# Fitting a helical minibinder to a DUF669 protein

How does a binder grip a surface where charged and oily groups lie side by side? The site on this DUF669 domain-containing protein from a Blastocatellia bacterium mixes aromatic rings, acids, bases and loop backbone. Covering its nonpolar patches can pay, but any polar group buried along the way needs a partner to replace the water it loses.

The target: MPVITTQSDRVLCPAGPHILKLFSVELREMDDYAKTGKTERLIWTFYTKKINPEDSNPWEVSLFTGTSYGPQKAKLTWLLDMLCPGITKKEAEGLDTEDLIGTSYKTQIKHTASQSDASKIYAEPLYLEPLQPSPFGKEARAEAEADEVDPFADP

The starting binder, 88 residues long: SYPEEMEKSRLFLERLKREGYPEKIIDYLNILIMHLADEGDEELVRKVFSGMSKEDREKIFKALDEAEEKENSEMLRDLRDFLKEIEQ

Modelled complex:
């Protein structure tokens, strides 16, 4: 019975409901899909609240996005719209991802084969629902507007 | 949503395989979808598409026109519209 092979079998976050906390966002240069050169991607690293009972560590869930917010079907647009509901393009252009670190989200995890390399399976959140007020977007603007109550207006 | 649209794109590519589209065209479409949808890299999409032969570009448009009715995908529609701007 081999004792040394369990490491690779348990890396992937189990499918199903999870709570994720954003741990880091890293910019990395990678090959483009057409292999014509390099492109920059953001690597979003989340950890689960749930602990893997076999090694006492949370599971890691990573997402790769481009750097462009605005194209309506781009992955970054989808991601930021969930992390910061109602965020505008202007707010996204000024966004420092460090301000999102430590925020938590309710999700449903699915295991998906990579479209460009079917031998690679990854854990993918189907959605991310904030568990706290987002620091950017509609809710943040509403809080800022409430703080700007006109002292001359009737109550 | 992004996951739903990516699933539609997967079904689209599988339908094209069943309909006998050349593997080359299917590969081009996968690359274009990933660059536009996954990365939002319009410049790279333009570069890749503009580098295709006229014949291959026509087959790309034929496939995307069919997707309008069959998959009814916003992501594929956005790709088609963007590629049409490149052809202008």
């Amino acid at each position: 019975m081999p004792v040394i092979t369990t490491q690779s079998d348990r890396v992937l976050c189990p499918a199903g409901p999870h709570i994720l906390k954003l741990f880091s966002v890293e910019l990395r240069e990678m090959d483009d899909y057409a292999k014509t050169g390099k492109t920059e991607r953001l690597i979003w690293t989340f950890y689960t609240k749930k602990i893997n009972p076999e090694d006492s560590n949370p599971w890691e869930v990573s997402l790769f996005t481009g750097t462009s917010y605005g194209p309506q079907k781009a992955k970054l647009t989808w991601l930021l719209d969930m992390l910061c509901p109602g965020i505008t393009k202007k707010e996204a252009e000024g966004l420092d991802t460090e301000d999102l670190i430590g925020t938590s989200y309710k999700t449903q995890i699915k295991h998906t084969a990579s479209q460009s390399d079917a031998s690679k399976i990854y854990a993918e959140p189907l959605y991310l629902e904030p568990l706290q007020p987002s620091p950017f977007g509609k809710e943040a603007r509403a809080e800022a507007e409430a703080d700007e109550v006109d002292p001359f207006a009737d109550p | 949503s992004y996951p739903e649209e990516m699933e539609k794109s997967r079904l689209f590519l599988e339908r094209l395989k069943r309909e006998g589209y050349p593997e080359k065209i299917i590969d081009y479409l996968n690359i274009l979808i990933m660059h536009l949808a996954d990365e939002g890299d319009e410049e790279l999409v333009r570069k890749v598409f503009s580098g295709m032969s006229k014949e291959d570009r026509e087959k790309i448009f034929k496939a995307l026109d069919e997707a309008e009715e069959k998959e009814n995908s916003e992501m594929l529609r956005d790709l088609r519209d963007f590629l049409k701007e490149i052809e202008q």

All structures and outcomes here are computed, so each verdict on binding is a prediction from a modeled interface. At the outset, the binder's helix 1 rests against target K75, W78 and L126, while helix 2 runs along the target loop holding D32, Y33 and A34. Each trial alters the incumbent, the best design so far, and is judged against it.

## Helix 2, the following loop and helix 3

Trial 1 is A37Y, in helix 2. Think of it as a predicted upgrade to binding. The alanine offers a backbone hydrogen bond to target K75. Tyrosine keeps that bond and also packs against target K73, and a ring lying along a lysine's hydrocarbon stem plausibly explains the gain. Salt bridges shift too: target R41 trades binder E39 for D38, and binder E74 loses its bridge to K73. Y37 is carried forward.

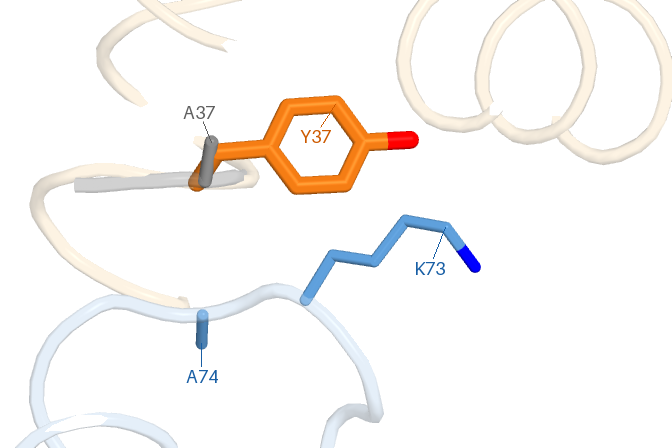
A37Y beside target K73 and A74, with the old side chain gray, the new one orange and target residues blue. In every panel, a dashed line is a polar contact in that particular model; the discussion ignores those that don't recur across predictions.

Trial 2 introduces G40Y into the loop after helix 2, leaving predicted affinity about unchanged. Glycine only grazes target S68 and A74, whereas tyrosine packs on both, plus P71 and K73. Other contacts come and go, with binder Y2 losing target A74 and binder M75 losing K73. The added surface may merely offset these changes or the loss of glycine's flexibility. G40 stays.

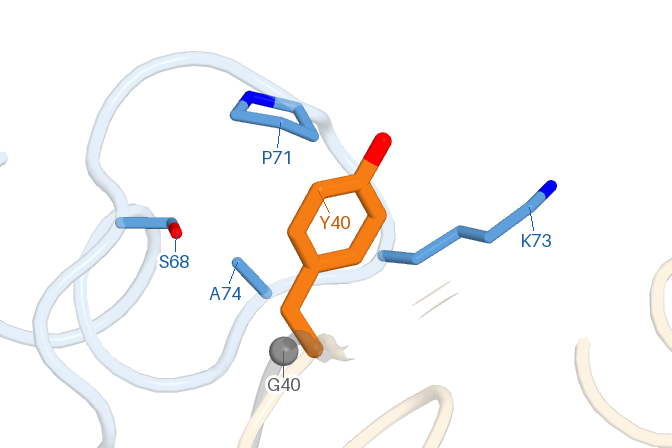
G40Y with target S68, P71, K73 and A74.

Trial 3 is V48F, in helix 3, and modeled binding improves. Valine makes no lasting contact with the target, but the longer phenylalanine reaches target A34. Covering that small nonpolar side chain seems to outweigh the loss of the hydrogen bond from binder N30 to target Q115. F48 joins the incumbent.

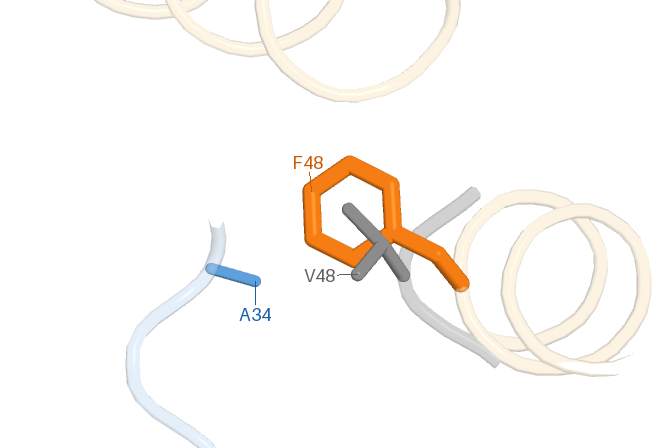
V48F with target A34.

## Helix 1

Trial 4 makes the substitution R10E; think of it as a predicted downgrade. Arginine packs on target Q115 and hydrogen-bonds to target Y122. Glutamate, shorter and opposite in charge, only brushes Q115 and loses the bond. Binder E39 recovers its salt bridge to target R41, but this apparently cannot make up for arginine's reach and hydrogen donors. R10 is retained.

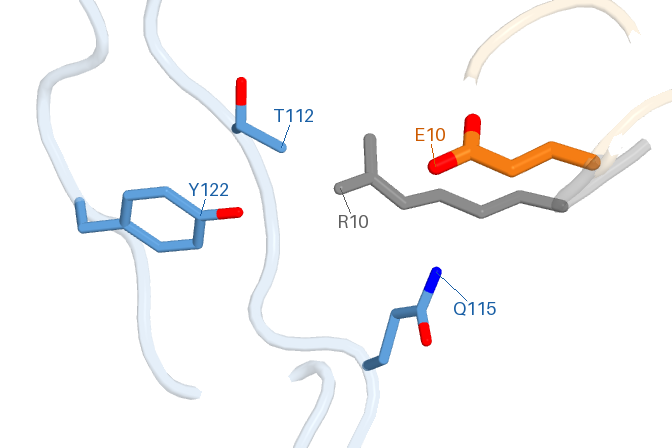
R10E near target T112, Q115 and Y122.

Trial 5 introduces Y2W, with little change in computed affinity. Tyrosine packs on target A74, K75 and W78, and tryptophan keeps the latter two. Binder E39 meanwhile loses its contacts with target D32 and the Y33 backbone. One broad aromatic face seems to serve about as well as another here, and the incumbent keeps Y2.

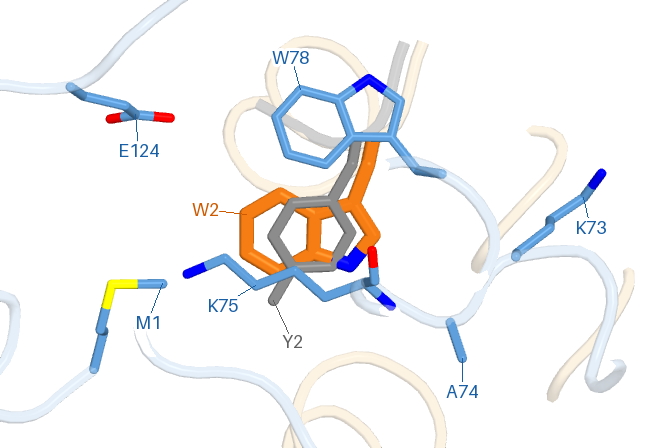
Y2W among target residues including A74, K75 and W78.

## Helix 3 and the target's Y33 loop

Trial 6 is E42K, in helix 3, and predicted binding holds. Neither glutamate nor lysine stays in contact with the target, which probably explains why reversing the charge matters little in this design. The substitution is not adopted.

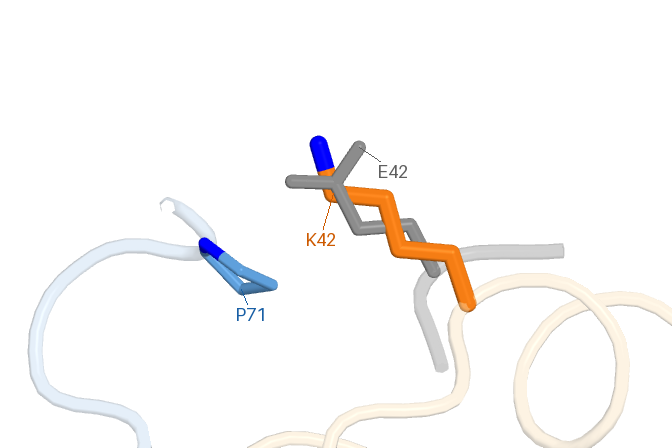
E42K with target P71.

Trial 7 combines H35E in helix 2 with M52I in a loop. Think of the pair as an upgrade to predicted binding. In the incumbent, histidine packs on target D32, Y33 and A34. Glutamate still packs on Y33 and hydrogen-bonds to the backbone of Y33 and A34. Backbone NH groups are good partners for a carboxylate, which may compensate for the like charge of D32 close by.

Position 52 has no stable target contact with either side chain. Elsewhere, binder N30 regains its bond to target Q115, and E39 takes over from D38 at target R41. The contacts make E35 the tempting explanation, but neither substitution is tested alone. Both are carried forward.

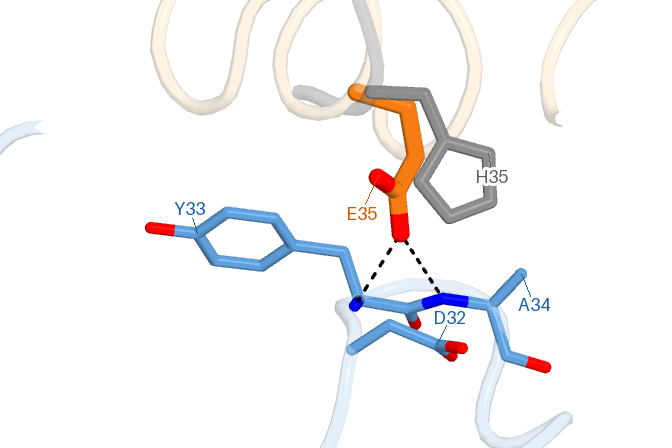
H35E with target D32, Y33 and A34.

Trial 8 introduces E42K into this updated incumbent, and predicted affinity decreases. Glutamate now grazes target P71 and lysine does not, a difference that explains little. More suggestively, binder E35 loses its packing and backbone bond with target Y33, and N30 loses Q115, although binder R10 and D38 gain contacts. The effect may be indirect, and it shows that an outcome can depend on the surrounding design. E42 stays.

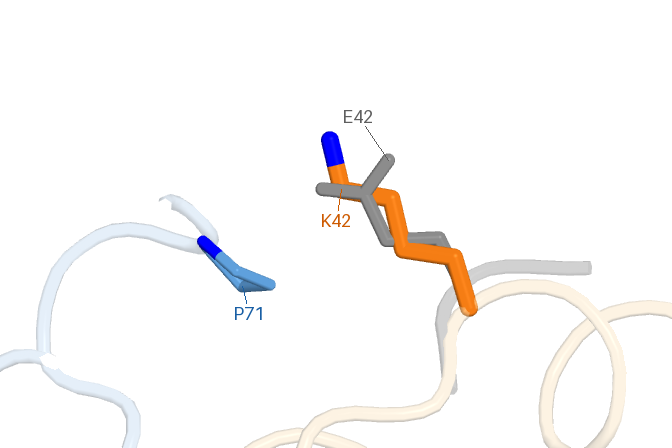
E42K in the updated incumbent, with target P71.

Trial 9 is E35D, and modeled binding worsens sharply. The variant cannot be placed on the target with confidence, so there are no new contacts to read. Aspartate has the same charge as glutamate but is one methylene shorter. It may fail to reach the backbone of target Y33 and A34 while still being repelled by D32. The earlier histidine also has more reach than aspartate, and lacks the negative charge. E35 remains.

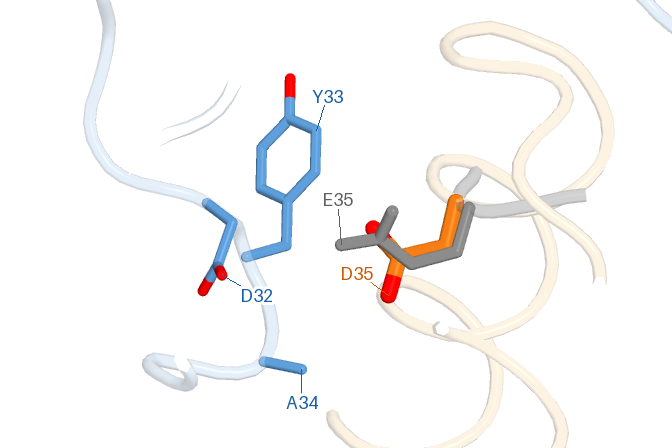
E35D with target D32, Y33 and A34.

Trial 10 is D38W, in helix 2, best thought of as a predicted downgrade. Aspartate packs on and hydrogen-bonds to target Y33, and forms a salt bridge with K75. Tryptophan gives up those side-chain bonds but packs widely, on target Y33, R41, F64, T65 and K75. It also makes a backbone bond with K75, while binder Y37 loses its own and Y2 loses target A74. The bulky ring may be pushing its neighbors out of place. D38 is kept.

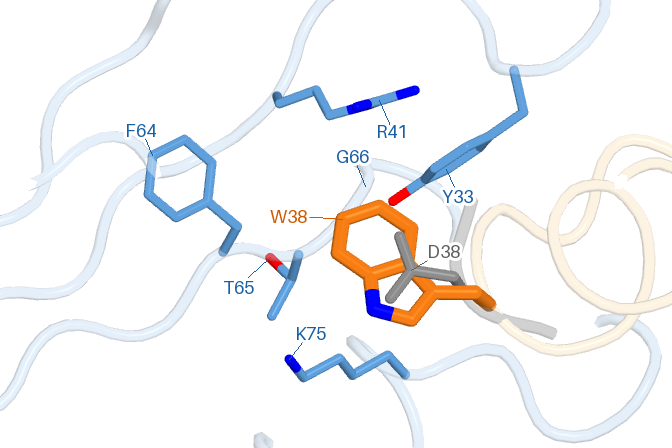
D38W surrounded by target Y33, R41, F64, T65, G66 and K75.

## The binder's N-terminus and the W78 patch

Trial 11 introduces Y2Q together with E42I, lowering predicted affinity. Glutamine retains target K75 and W78 but loses A74, and neighboring binder P3 slips off target L126. Isoleucine packs on target P71, which glutamate only skims. Thinner packing at the tip of helix 1 is a possible cause, but the effects of the two substitutions cannot be separated. Neither is adopted.

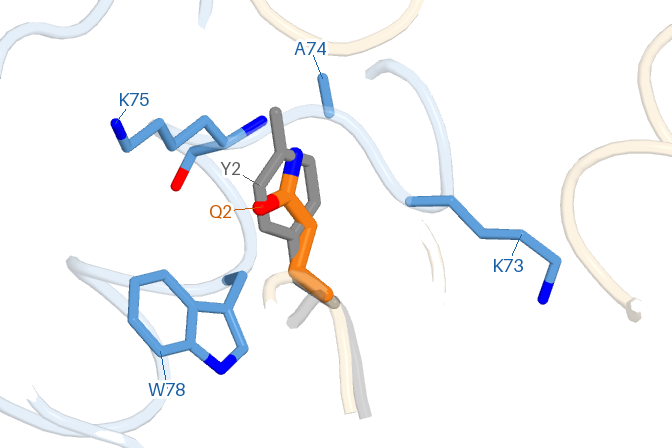
Y2Q with target K73, A74, K75 and W78.

Trial 12 is P3H, and computed binding worsens. Proline packs on target W78 and L126. Histidine keeps both, adds packing and a hydrogen bond with target E124, and bonds to the backbone of P125. These contacts do not explain the decline. Perhaps proline's rigidity helps start the helix, or the new bonds fail to repay the cost of displacing water. P3 stays.

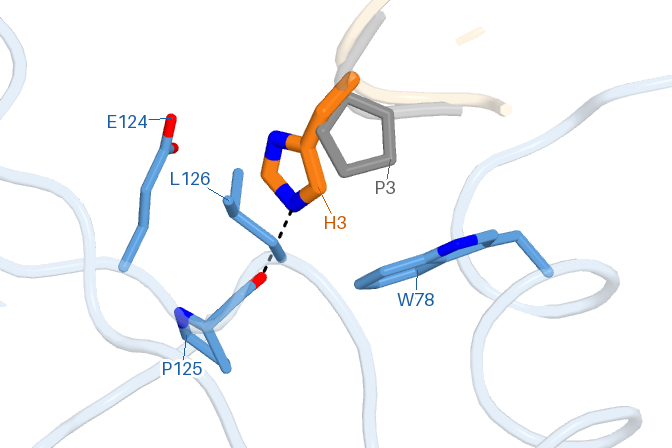
P3H with target W78, E124, P125 and L126.

Trial 13 pairs Y2E with Y37W; think of this as a large predicted downgrade. The incumbent's tyrosines together cover target K73, A74, K75 and W78, and without them no reliable bound arrangement emerges. A carboxylate may sit poorly against W78, or tryptophan may be too bulky beside K73, but the trial cannot assign the loss to either. Both tyrosines remain.

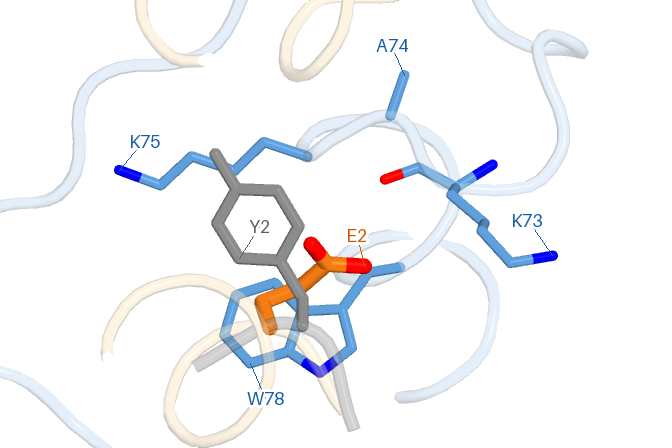
Y2E, with the variant laid onto the earlier design's pose, beside target K73, A74, K75 and W78.

Trial 14 introduces Y2L alone, and expected affinity falls. Leucine packs on target K75 and W78 but not A74. Tryptophan also misses A74 with no clear penalty, so that loss is an insufficient explanation. More likely, the short, branched leucine covers the patch less well than a broad ring does. Y2 is retained.

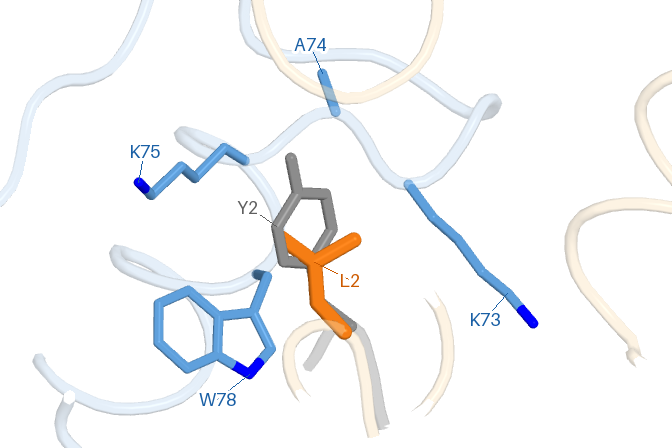
Y2L with target K73, A74, K75 and W78.

Trial 15 is Y2R, and predicted binding holds. Arginine also packs on target K75 and W78 and misses A74, while bringing a positive charge close to K75. Binder D38 exchanges its K75 salt bridge for a backbone bond, and binder R10 and L36 gain packing on target Q115 and K73, respectively. Arginine's long stem and flat guanidinium may stand in for a ring, suggesting that size and shape matter more here than oiliness. The incumbent is unchanged.

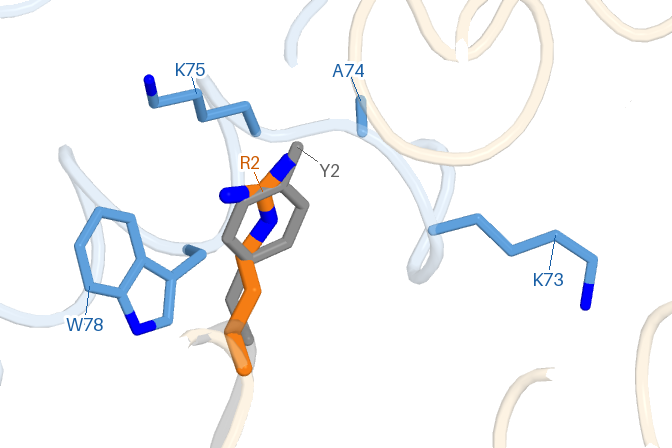
Y2R with target K73, A74, K75 and W78.

## The end of helix 2

Trial 16 is D38G, which can be thought of as neutral for predicted binding. Glycine gives up aspartate's contacts with target Y33 and its salt bridge to K75, making only glancing contact with T65, G66 and K75. Those polar bonds may earn little more than they cost in lost hydration. This also suggests that tryptophan's trouble here comes from bulk more than from missing bonds. D38 stays.

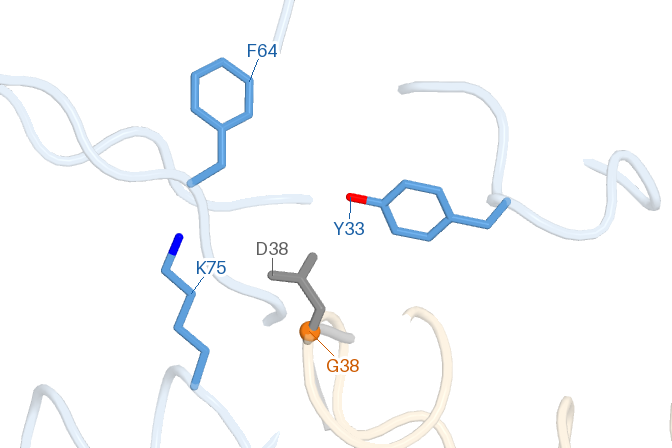
D38G with target Y33, F64 and K75.

Trial 17 introduces E39Q and increases predicted affinity. Glutamate hydrogen-bonds to target T39, packs on T39 and R41, and forms a salt bridge with R41. Glutamine keeps the T39 contacts, hydrogen-bonds to R41 and adds a bond to the backbone of target E40. Binder D38 now supplies the salt bridge to R41. An amide can both donate and accept hydrogen bonds, which may suit this strand better while ending a competition between neighboring acids for the same arginine. Q39 is carried forward.

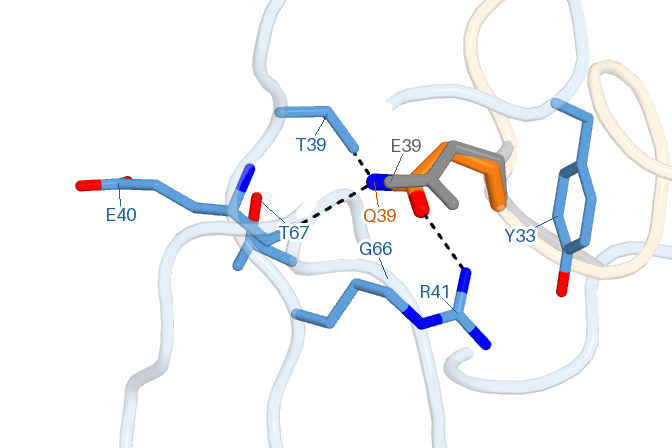
E39Q among target residues including T39, E40 and R41.

## What this target wants

The best design overall carries H35E, A37Y, E39Q, V48F and M52I. Its interface is modeled with confidence, and it is predicted to bind far better than the starting design.

Its sequence: SYPEEMEKSRLFLERLKREGYPEKIIDYLNILIMELYDQGDEELVRKFFSGISKEDREKIFKALDEAEEKENSEMLRDLRDFLKEIEQ

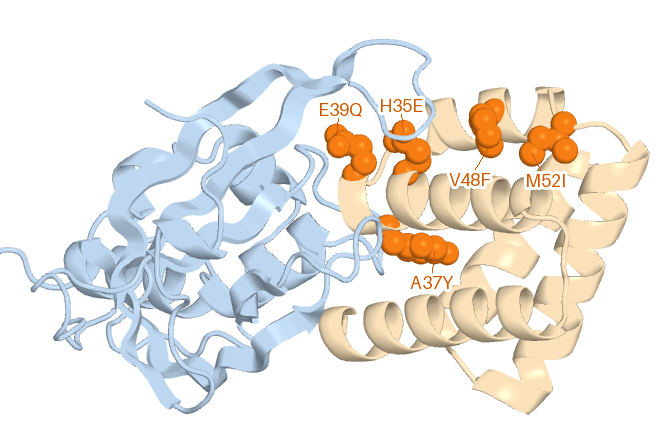
The whole final complex, with the target pale blue, the binder pale orange and side chains that differ from the start as orange spheres.

The predictions favor aromatic packing at binder positions 37 and 48, with tyrosine against target K73 and phenylalanine reaching A34. At the target's K75 and W78, they favor a large, flat-ended side chain at position 2, where tyrosine, tryptophan and arginine perform similarly, followed by proline at 3. Arginine is preferred to glutamate at position 10.

Helix 2 carries the main polar contacts. The models favor glutamate at 35, reaching the backbone of target Y33 and A34, though its gain is seen only alongside I52. They favor glutamine at 39, bonding to target T39, E40 and R41, and a small residue at 38. Binder I31, M34 and L44 add packing on the Y33 loop but are untested.

The predictions argue against aspartate at 35, tryptophan at 38, leucine at 2, histidine at 3, lysine at 42 in the later design, and the pairs Y2Q with E42I and Y2E with Y37W. Extra contacts alone do not bring a predicted gain on this surface: the side chain's length, shape and polarity must also suit its position.